# Editing a minibinder against an ArpU family regulator

The target was an ArpU family phage packaging/lysis transcriptional regulator from Macrococcus.

Target sequence: MKEFNDDLLLNVKMTRKNMIKCLKRYRKLDELCLFTNEMRVTSSYSEKIVTQNYGLNKLEKVVDKNIKREQLLKERENLKKDISESFNILDEEERFIIENKFLKKYTESDISLYMDLHIGKTKYYDIKNSALMKMAIFLGLEVYESL

Starting binder sequence: HPSFAGMSPAERALRGEMAEEIMDVYAASRRSSSSDSSDDDDDSPERNRRMQRRLNRVAAGYRRLMAAL

Structure prediction before any mutation:
């Protein structure tokens, strides 16, 4: 039997902050994965020859970079899947705002976005905040406070 | 830090329903603000408190449903 605690309050500000961190982390990982692909370690796996010609510290550094690259790629794929699933619960205006504010390489300002959408400032922030809260709740990123 | 990777289909469905209720809270807030031209009171402490209360009520309901899974 799980104990239910009615004394918890939803921390809206931190919940949105967590969602924003998740979106920014994904964009950062996407940038890093492009960079690490350019630094590709040769799969000639000349580590038979490399091991003989390099010290153990150099081999450990190459192996460590490959392990970190694989971890980054896995995290990126997991985040991409989760963000994509959360997009299905958003309407068109919500998706447009999240994509252009957080996910594109050259993000837009809030003012530019609500001018592009031809909507008022109040409506824009209600849509943006709704999108962030919906995504966060769907992904399990909500934060509670004790009273 | 909770991980979202292990959510069951039942939990995902409840979270989808909760997200829809969140949308309703924001839509109701827009209607109570009258028109787009009444923009100076949009960040008022009273408006933010009403939004917080409504969101807390939705979250409490969701937590009860999740506890029943």
């Amino acid at each position: 039997m799980k104990e239910f605690n009615d004394d918890l309050l939803l921390n809206v500000k931190m919940t949105r902050k967590n969602m924003i961190k998740c979106l920014k982390r994904y964009r950062k990982l996407d940038e890093l994965c492009l960079f690490t692909n350019e630094m590709r370690v040769t799969s000639s796996y000349s580590e038979k020859i490399v091991t003989q010609n390099y010290g153990l510290n150099k081999l450990e550094k190459v192996v460590d970079k490959n392990i970190k690259r694989e971890q980054l790629l896995k995290e990126r794929e997991n985040l991409k899947k989760d963000i994509s699933e959360s997009f299905n619960i958003l309407d068109e205006e919500e998706r447009f705002i999240i994509e252009n504010k957080f996910l594109k390489k050259y993000t837009e300002s809030d003012i530019s976005l609500y001018m592009d959408l031809h909507i008022g400032k109040t409506k824009y922030y209600d849509i943006k905040n709704s999108a962030l809260m919906k995504m966060a709740i769907f992904l399990g990123l909500e934060v509670y406070e004790s009273l | 830090h909770p991980s979202f990777a292990g959510m069951s289909p039942a939990e995902r469905a409840l979270r989808g329903e909760m997200a829809e209720e969140i949308m309703d809270v924001y839509a109701a807030s827009r209607r109570s603000s009258s028109s787009d031209s009444s923009d100076d009171d949009d960040d008022s402490p009273e408006r933010n408190r009403r939004m917080q209360r409504r969101l807390n009520r939705v979250a409490a309901g969701y937590r009860r449903l999740m506890a029943a899974l």

Every structure and every change in binding below was predicted, not measured.

## 1. M18->F

Against the target, the M18->F candidate was predicted to perform worse than the starting design. Both side chains, in the binder's first helix, rested against target I137, so the contacts did not explain the loss. Perhaps flexible methionine fitted that surface better than a rigid ring. The starting design remained the template, meaning the best design so far, on which each candidate was built.

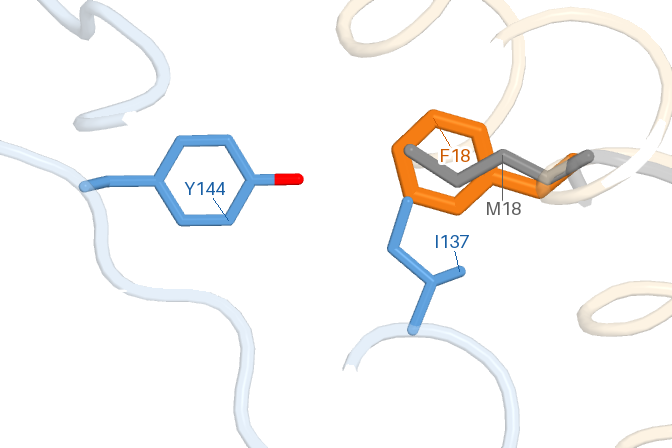
M18->F beside target I137 and Y144, with the old side chain in gray, the new one in orange and target residues in blue. Dashes in these pictures mark polar contacts in a single prediction; the text goes by what most predictions agree on, which may be fewer bonds.

## 2. A60->P and R63->K

Modeled here were A60->P and R63->K, which together appeared to impair binding severely. In the binder's second helix, A60 had only grazed target F4, while R63 had lain against target F4, L8 and Y144 and hydrogen-bonded to the backbone of N5. The candidate could not be placed reliably. Proline may have disrupted the helix, or lysine may have failed to replace arginine's contacts.

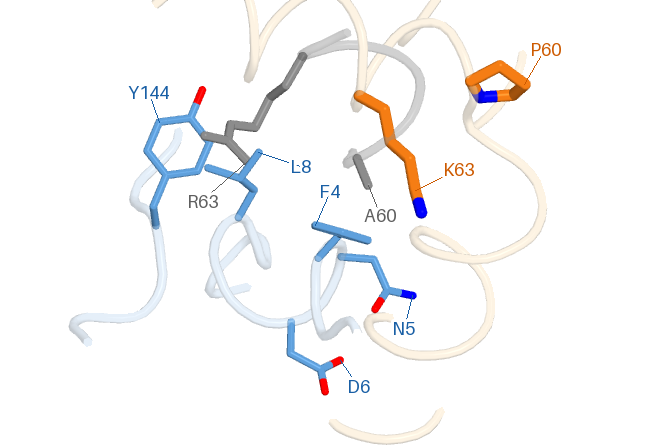
A60->P and R63->K near target F4, N5, D6, L8 and Y144.

## 3. R63->T

For predicted binding, R63->T was harmful. Threonine still touched target L8 and hydrogen-bonded to Y144, but gave up arginine's contacts with target F4 and the N5 backbone. It was probably too short to span this patch. A new contact between binder P2 and target L141 did not make up the difference.

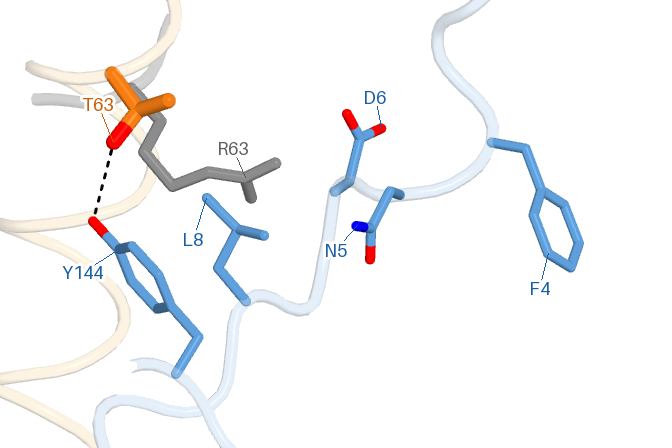
R63->T among target F4, N5, D6, L8 and Y144.

## 4. A59->E

The edit was A59->E, and the binder's predicted hold on the target was much looser. This second-helix alanine had sat against target L10, whereas glutamate gave no trustworthy bound arrangement. A larger, charged side chain was probably hard to accommodate against a hydrophobic surface.

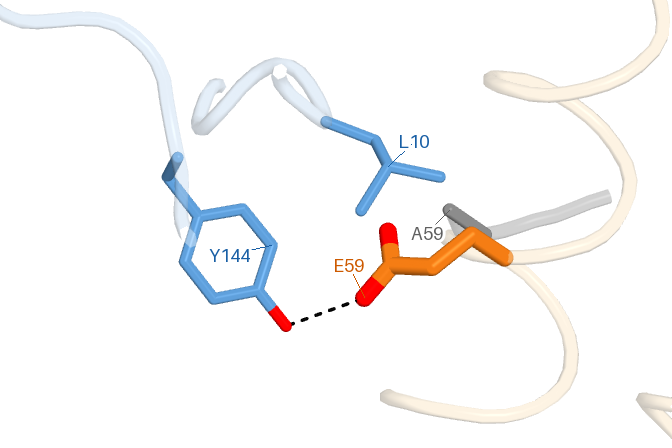
A59->E beside target L10 and Y144.

## 5. F4->L and E20->H

Basically, F4->L with E20->H pushed predicted binding upward. In the binder's opening loop, F4 had touched target D82 and L139. Leucine kept both, added target E85 and F138, and hydrogen-bonded to D82 through its backbone. In the first helix, E20 had lacked a steady partner, while histidine brushed target I89 and K134. Binder P2 also reached target L141.

Leucine may have seated the loop better, though neither edit was tried alone. Both entered the template.

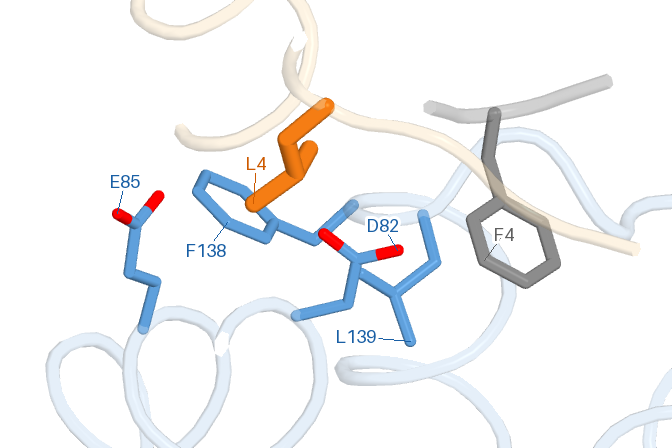
F4->L near target D82, E85, F138 and L139, with the old binder laid onto the new pose.

## 6. R12->K

Against the target, the R12->K candidate was predicted to outperform the template. Lysine kept this first-helix position's salt bridge to target E85 and also nestled against that residue, although binder M7 lost touch with target L139. The slimmer side chain may have fitted more closely while preserving the charge. The edit was carried forward.

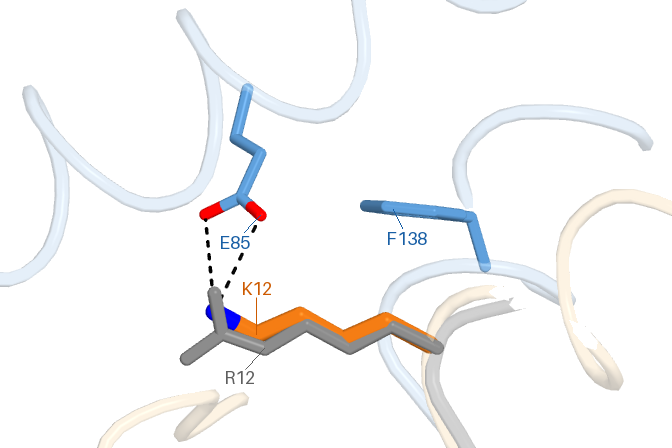
R12->K beside target E85 and F138.

## 7. G16->I and H20->W

The model here carried G16->I and H20->W, which appeared to weaken binding greatly. In the first helix, G16 had skimmed target I89 and F138, and isoleucine pressed against F138. The template's H20 by now lay against target I89 and hydrogen-bonded to its backbone, whereas tryptophan hardly reached it.

Binder Y26 gained contacts, but K12 lost its salt bridge, and A19 and I22 each lost packing. The added bulk may have displaced the helix, with either edit or both responsible.

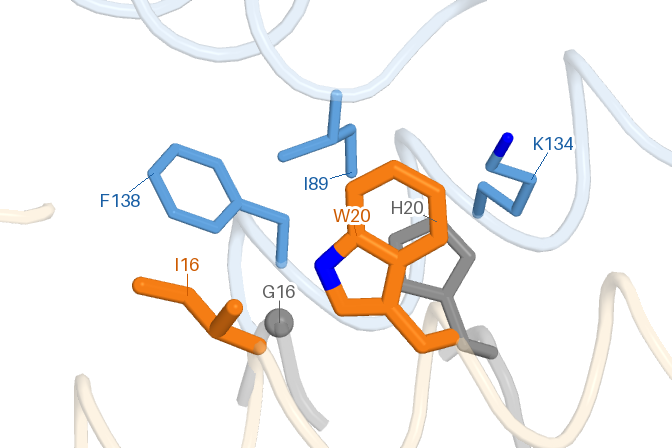
G16->I and H20->W near target I89, K134 and F138.

## 8. L4->I

For predicted binding, L4->I was essentially inconsequential. Isoleucine reproduced the loop's backbone hydrogen bond to target D82 and its packing against D82, E85, F138 and L139, although binder I22 parted from target L10. The site seemed to accept either branched aliphatic side chain. The template kept leucine.

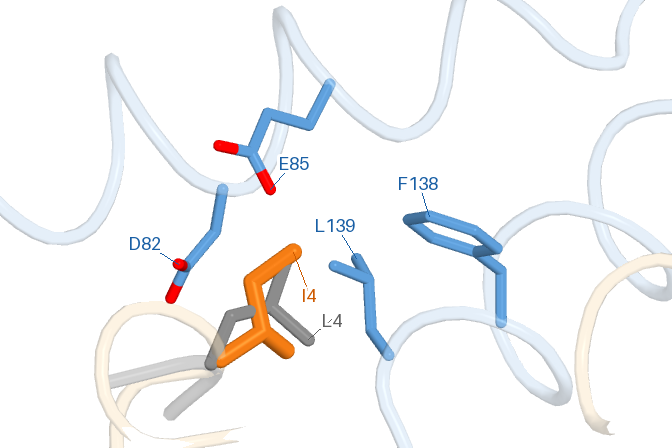
L4->I among target D82, E85, F138 and L139.

## 9. M18->K and R30->K

The edits were M18->K and R30->K, and the computed hold was far looser. Both first-helix positions kept their partners: K18 touched target I137, even adding a salt bridge to E142, and K30 preserved the salt bridge to target D126. Elsewhere, binder L4, I22 and N56 lost packing against target E85, L10 and L9, respectively.

Placing a charge beside hydrophobic I137 may have cost more than the new bridge repaid, but R30->K could also have contributed.

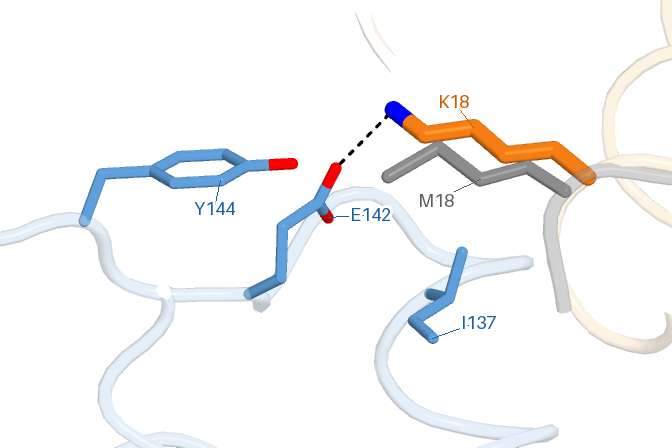
M18->K near target I137, E142 and Y144.

## 10. R15->E

In short, R15->E drove predicted binding sharply downward. From the first helix, arginine had hydrogen-bonded to the backbone of target I137, leaned on F138 and formed a salt bridge with E142. No reliable complex emerged with glutamate, which could not donate that hydrogen bond and probably repelled E142.

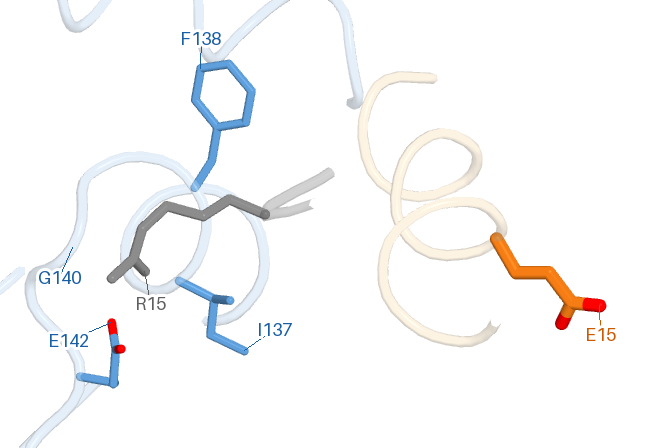
R15->E near target I137, F138, G140 and E142, with the variant laid onto the earlier design's pose.

## 11. R64->V

Against the target, the R64->V candidate was predicted to perform far worse than the template. This second-helix arginine had touched target F4 and D6 in the starting design, but had no steady partner in the template. Valine met target F4.

Binder Y26, R47 and L55 gained contacts, while A19 and I22 came away from target I137, and I22 also left target L10. The local contacts did not explain the drop, although the distant changes suggested that the binder had shifted.

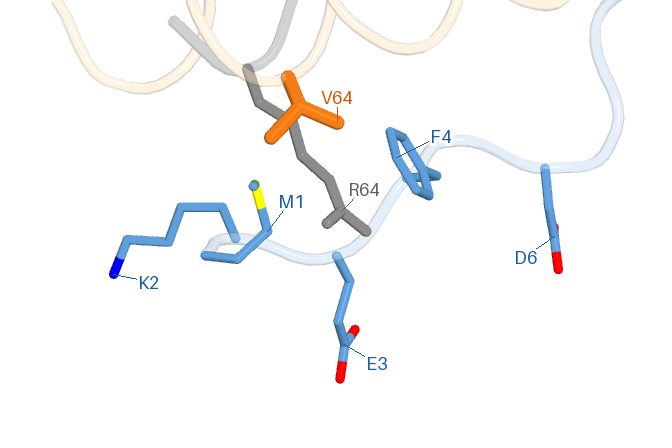
R64->V near target M1, K2, E3, F4 and D6.

## 12. A19->V

What was modeled here was A19->V, and it appeared to impair binding. Alanine in the first helix had fitted against target K134 and I137. Valine kept these and added target I89 and F138, but binder I22 lost target L10. Despite touching more, the larger side chain may have propped the helix away from the surface.

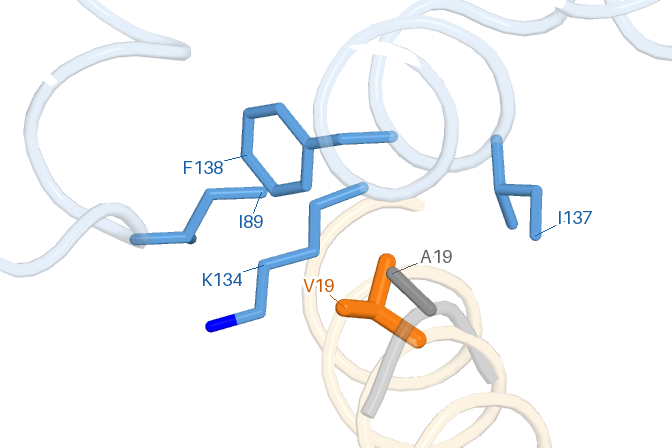
A19->V among target I89, K134, I137 and F138.

## 13. R63->Y

For computed binding, R63->Y was detrimental. The template's arginine had touched target L8 and Y144 and hydrogen-bonded to Y144 and the N5 backbone. Tyrosine kept the Y144 interactions, met target F4 and hydrogen-bonded to E142, but left N5 and L8.

Nearby, binder N56 lost target L9 and moved its hydrogen bond from the backbone of target L10 to that of L8, while binder A59 lost target Y144. Like threonine, tyrosine seemed unable to bridge this patch as arginine did.

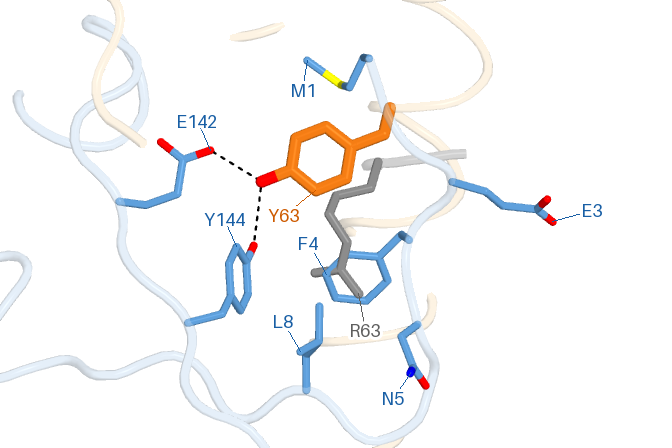
R63->Y near target F4, N5, L8, E142 and Y144.

## 14. R30->N

With the edit R30->N, the predicted hold on the target was looser. Asparagine still touched target D126 but, being neutral, could not keep arginine's salt bridge. Binder Y26 gained packing, whereas L4 lost its backbone hydrogen bond to target D82, and A19 and I22 shed contacts. The charge pair may have helped keep the first helix aligned.

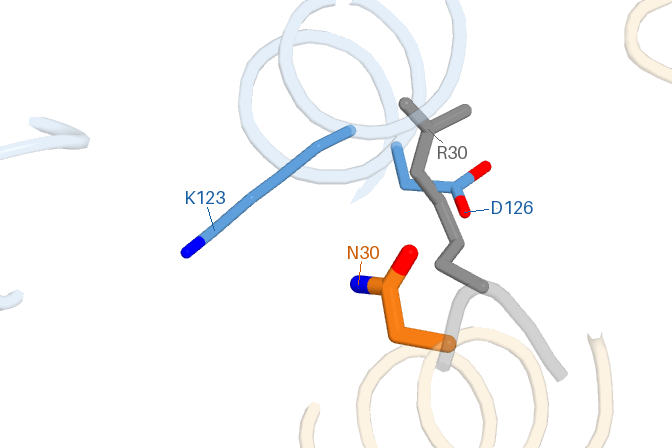
R30->N beside target K123 and D126, with the old binder laid onto the new pose.

## 15. A19->Y and A60->E

Basically, A19->Y with A60->E pushed predicted binding steeply downward. Binder A19 had been tucked against target K134 and I137, and A60 had lightly touched target D6. The candidate had no dependable placement. Tyrosine may have crowded a site where even valine was unfavorable, and glutamate may have repelled D6, but the effects could not be separated.

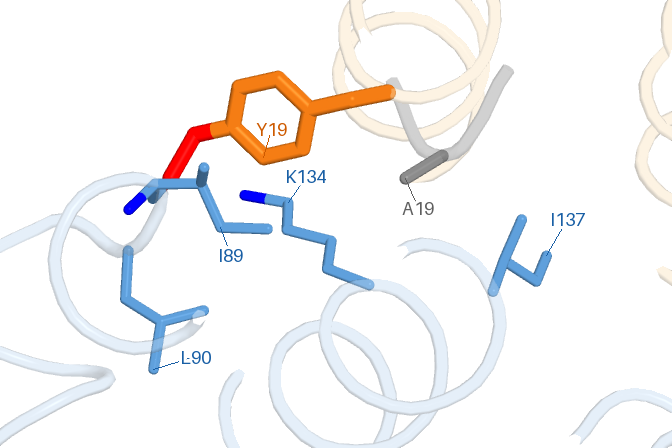
A19->Y near target I89, L90, K134 and I137.

## 16. R15->Y

Against the target, the R15->Y candidate was predicted to fare much worse than the template. Arginine had engaged target I137, F138 and E142, whereas with tyrosine the binder's position was uncertain. Since a neutral ring and an acid had both done poorly, this site probably depended on arginine's positive charge and hydrogen-bonding reach.

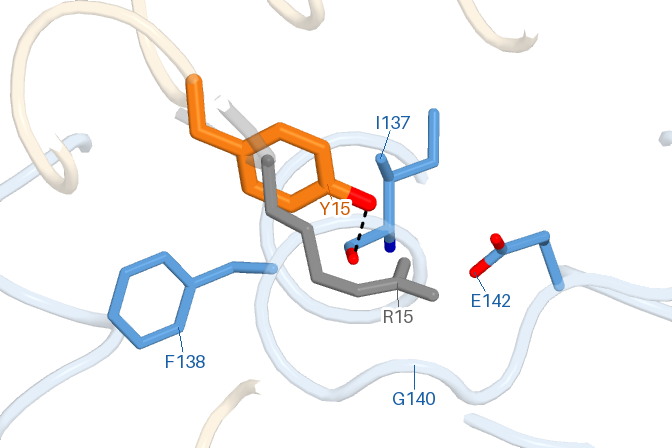
R15->Y near target I137, F138, G140 and E142.

## 17. S3->L

Modeled in this case was S3->L, and it appeared to enhance binding. Serine in the opening loop had made only glancing contact with target D82 and L139. Leucine settled against target L139 and L141, and its backbone hydrogen-bonded to D82.

Binder P2 moved from target L141 to N78, binder M7 regained target L139, and binder I22 reached target M133. Leucine probably covered a hydrophobic patch that serine had left open, and the edit was kept.

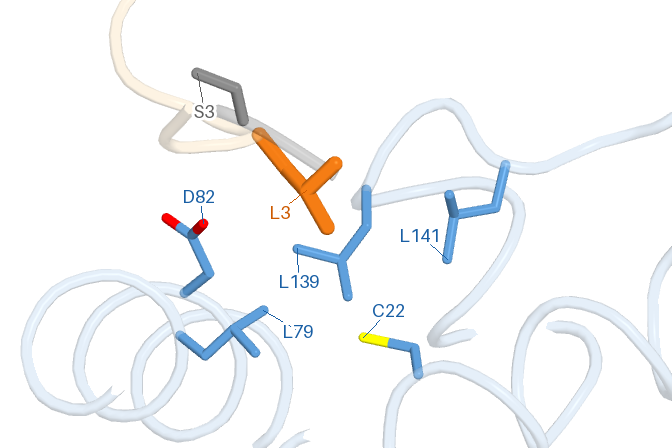
S3->L among target C22, L79, D82, L139 and L141.

## The resulting design

Candidate 17 was the best overall. It carried S3->L, F4->L, R12->K and E20->H, had a confidently modeled interface, and was predicted to bind far better than the starting design.

Final binder sequence: HPLLAGMSPAEKALRGEMAHEIMDVYAASRRSSSSDSSDDDDDSPERNRRMQRRLNRVAAGYRRLMAAL

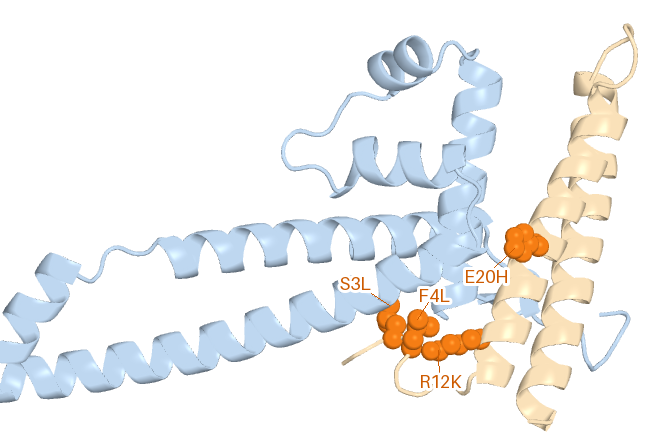
The whole final complex, with the target in pale blue, the binder in pale orange and side chains that differ from the start as orange spheres.

## What this target wanted from a binder

In the binder's opening loop, the predictions favored aliphatic side chains against target F138, L139 and L141: leucine at position 3 and leucine or isoleucine at 4, with backbone hydrogen bonds to target D82.

Along the first helix, they favored positive charges facing the target's acids, pairing binder K12 with E85, R15 with E142 and R30 with D126. Between these, flexible M18 and small A19 suited the surface around target I137, supported by hydrophobic binder I22 and M23. Binder H20 hydrogen-bonded to target I89, though its own contribution was never isolated.

On the second helix, they favored a small A59 and a long, hydrogen-bonding R63 beside target L8 and Y144. Binder Q52 and N56, never edited, supplied hydrogen bonds to the backbone of target L10.

The predictions argued against replacing binder R15, R63 or even the seemingly idle R64, removing the charge at 30, enlarging 19, or putting a ring at 18 or an acid at 59. Bulk at 16 and 20, lysine at 18, and proline or glutamate at 60 were suspect only from paired edits. New contacts often failed to improve predicted binding when established ones were lost along the way.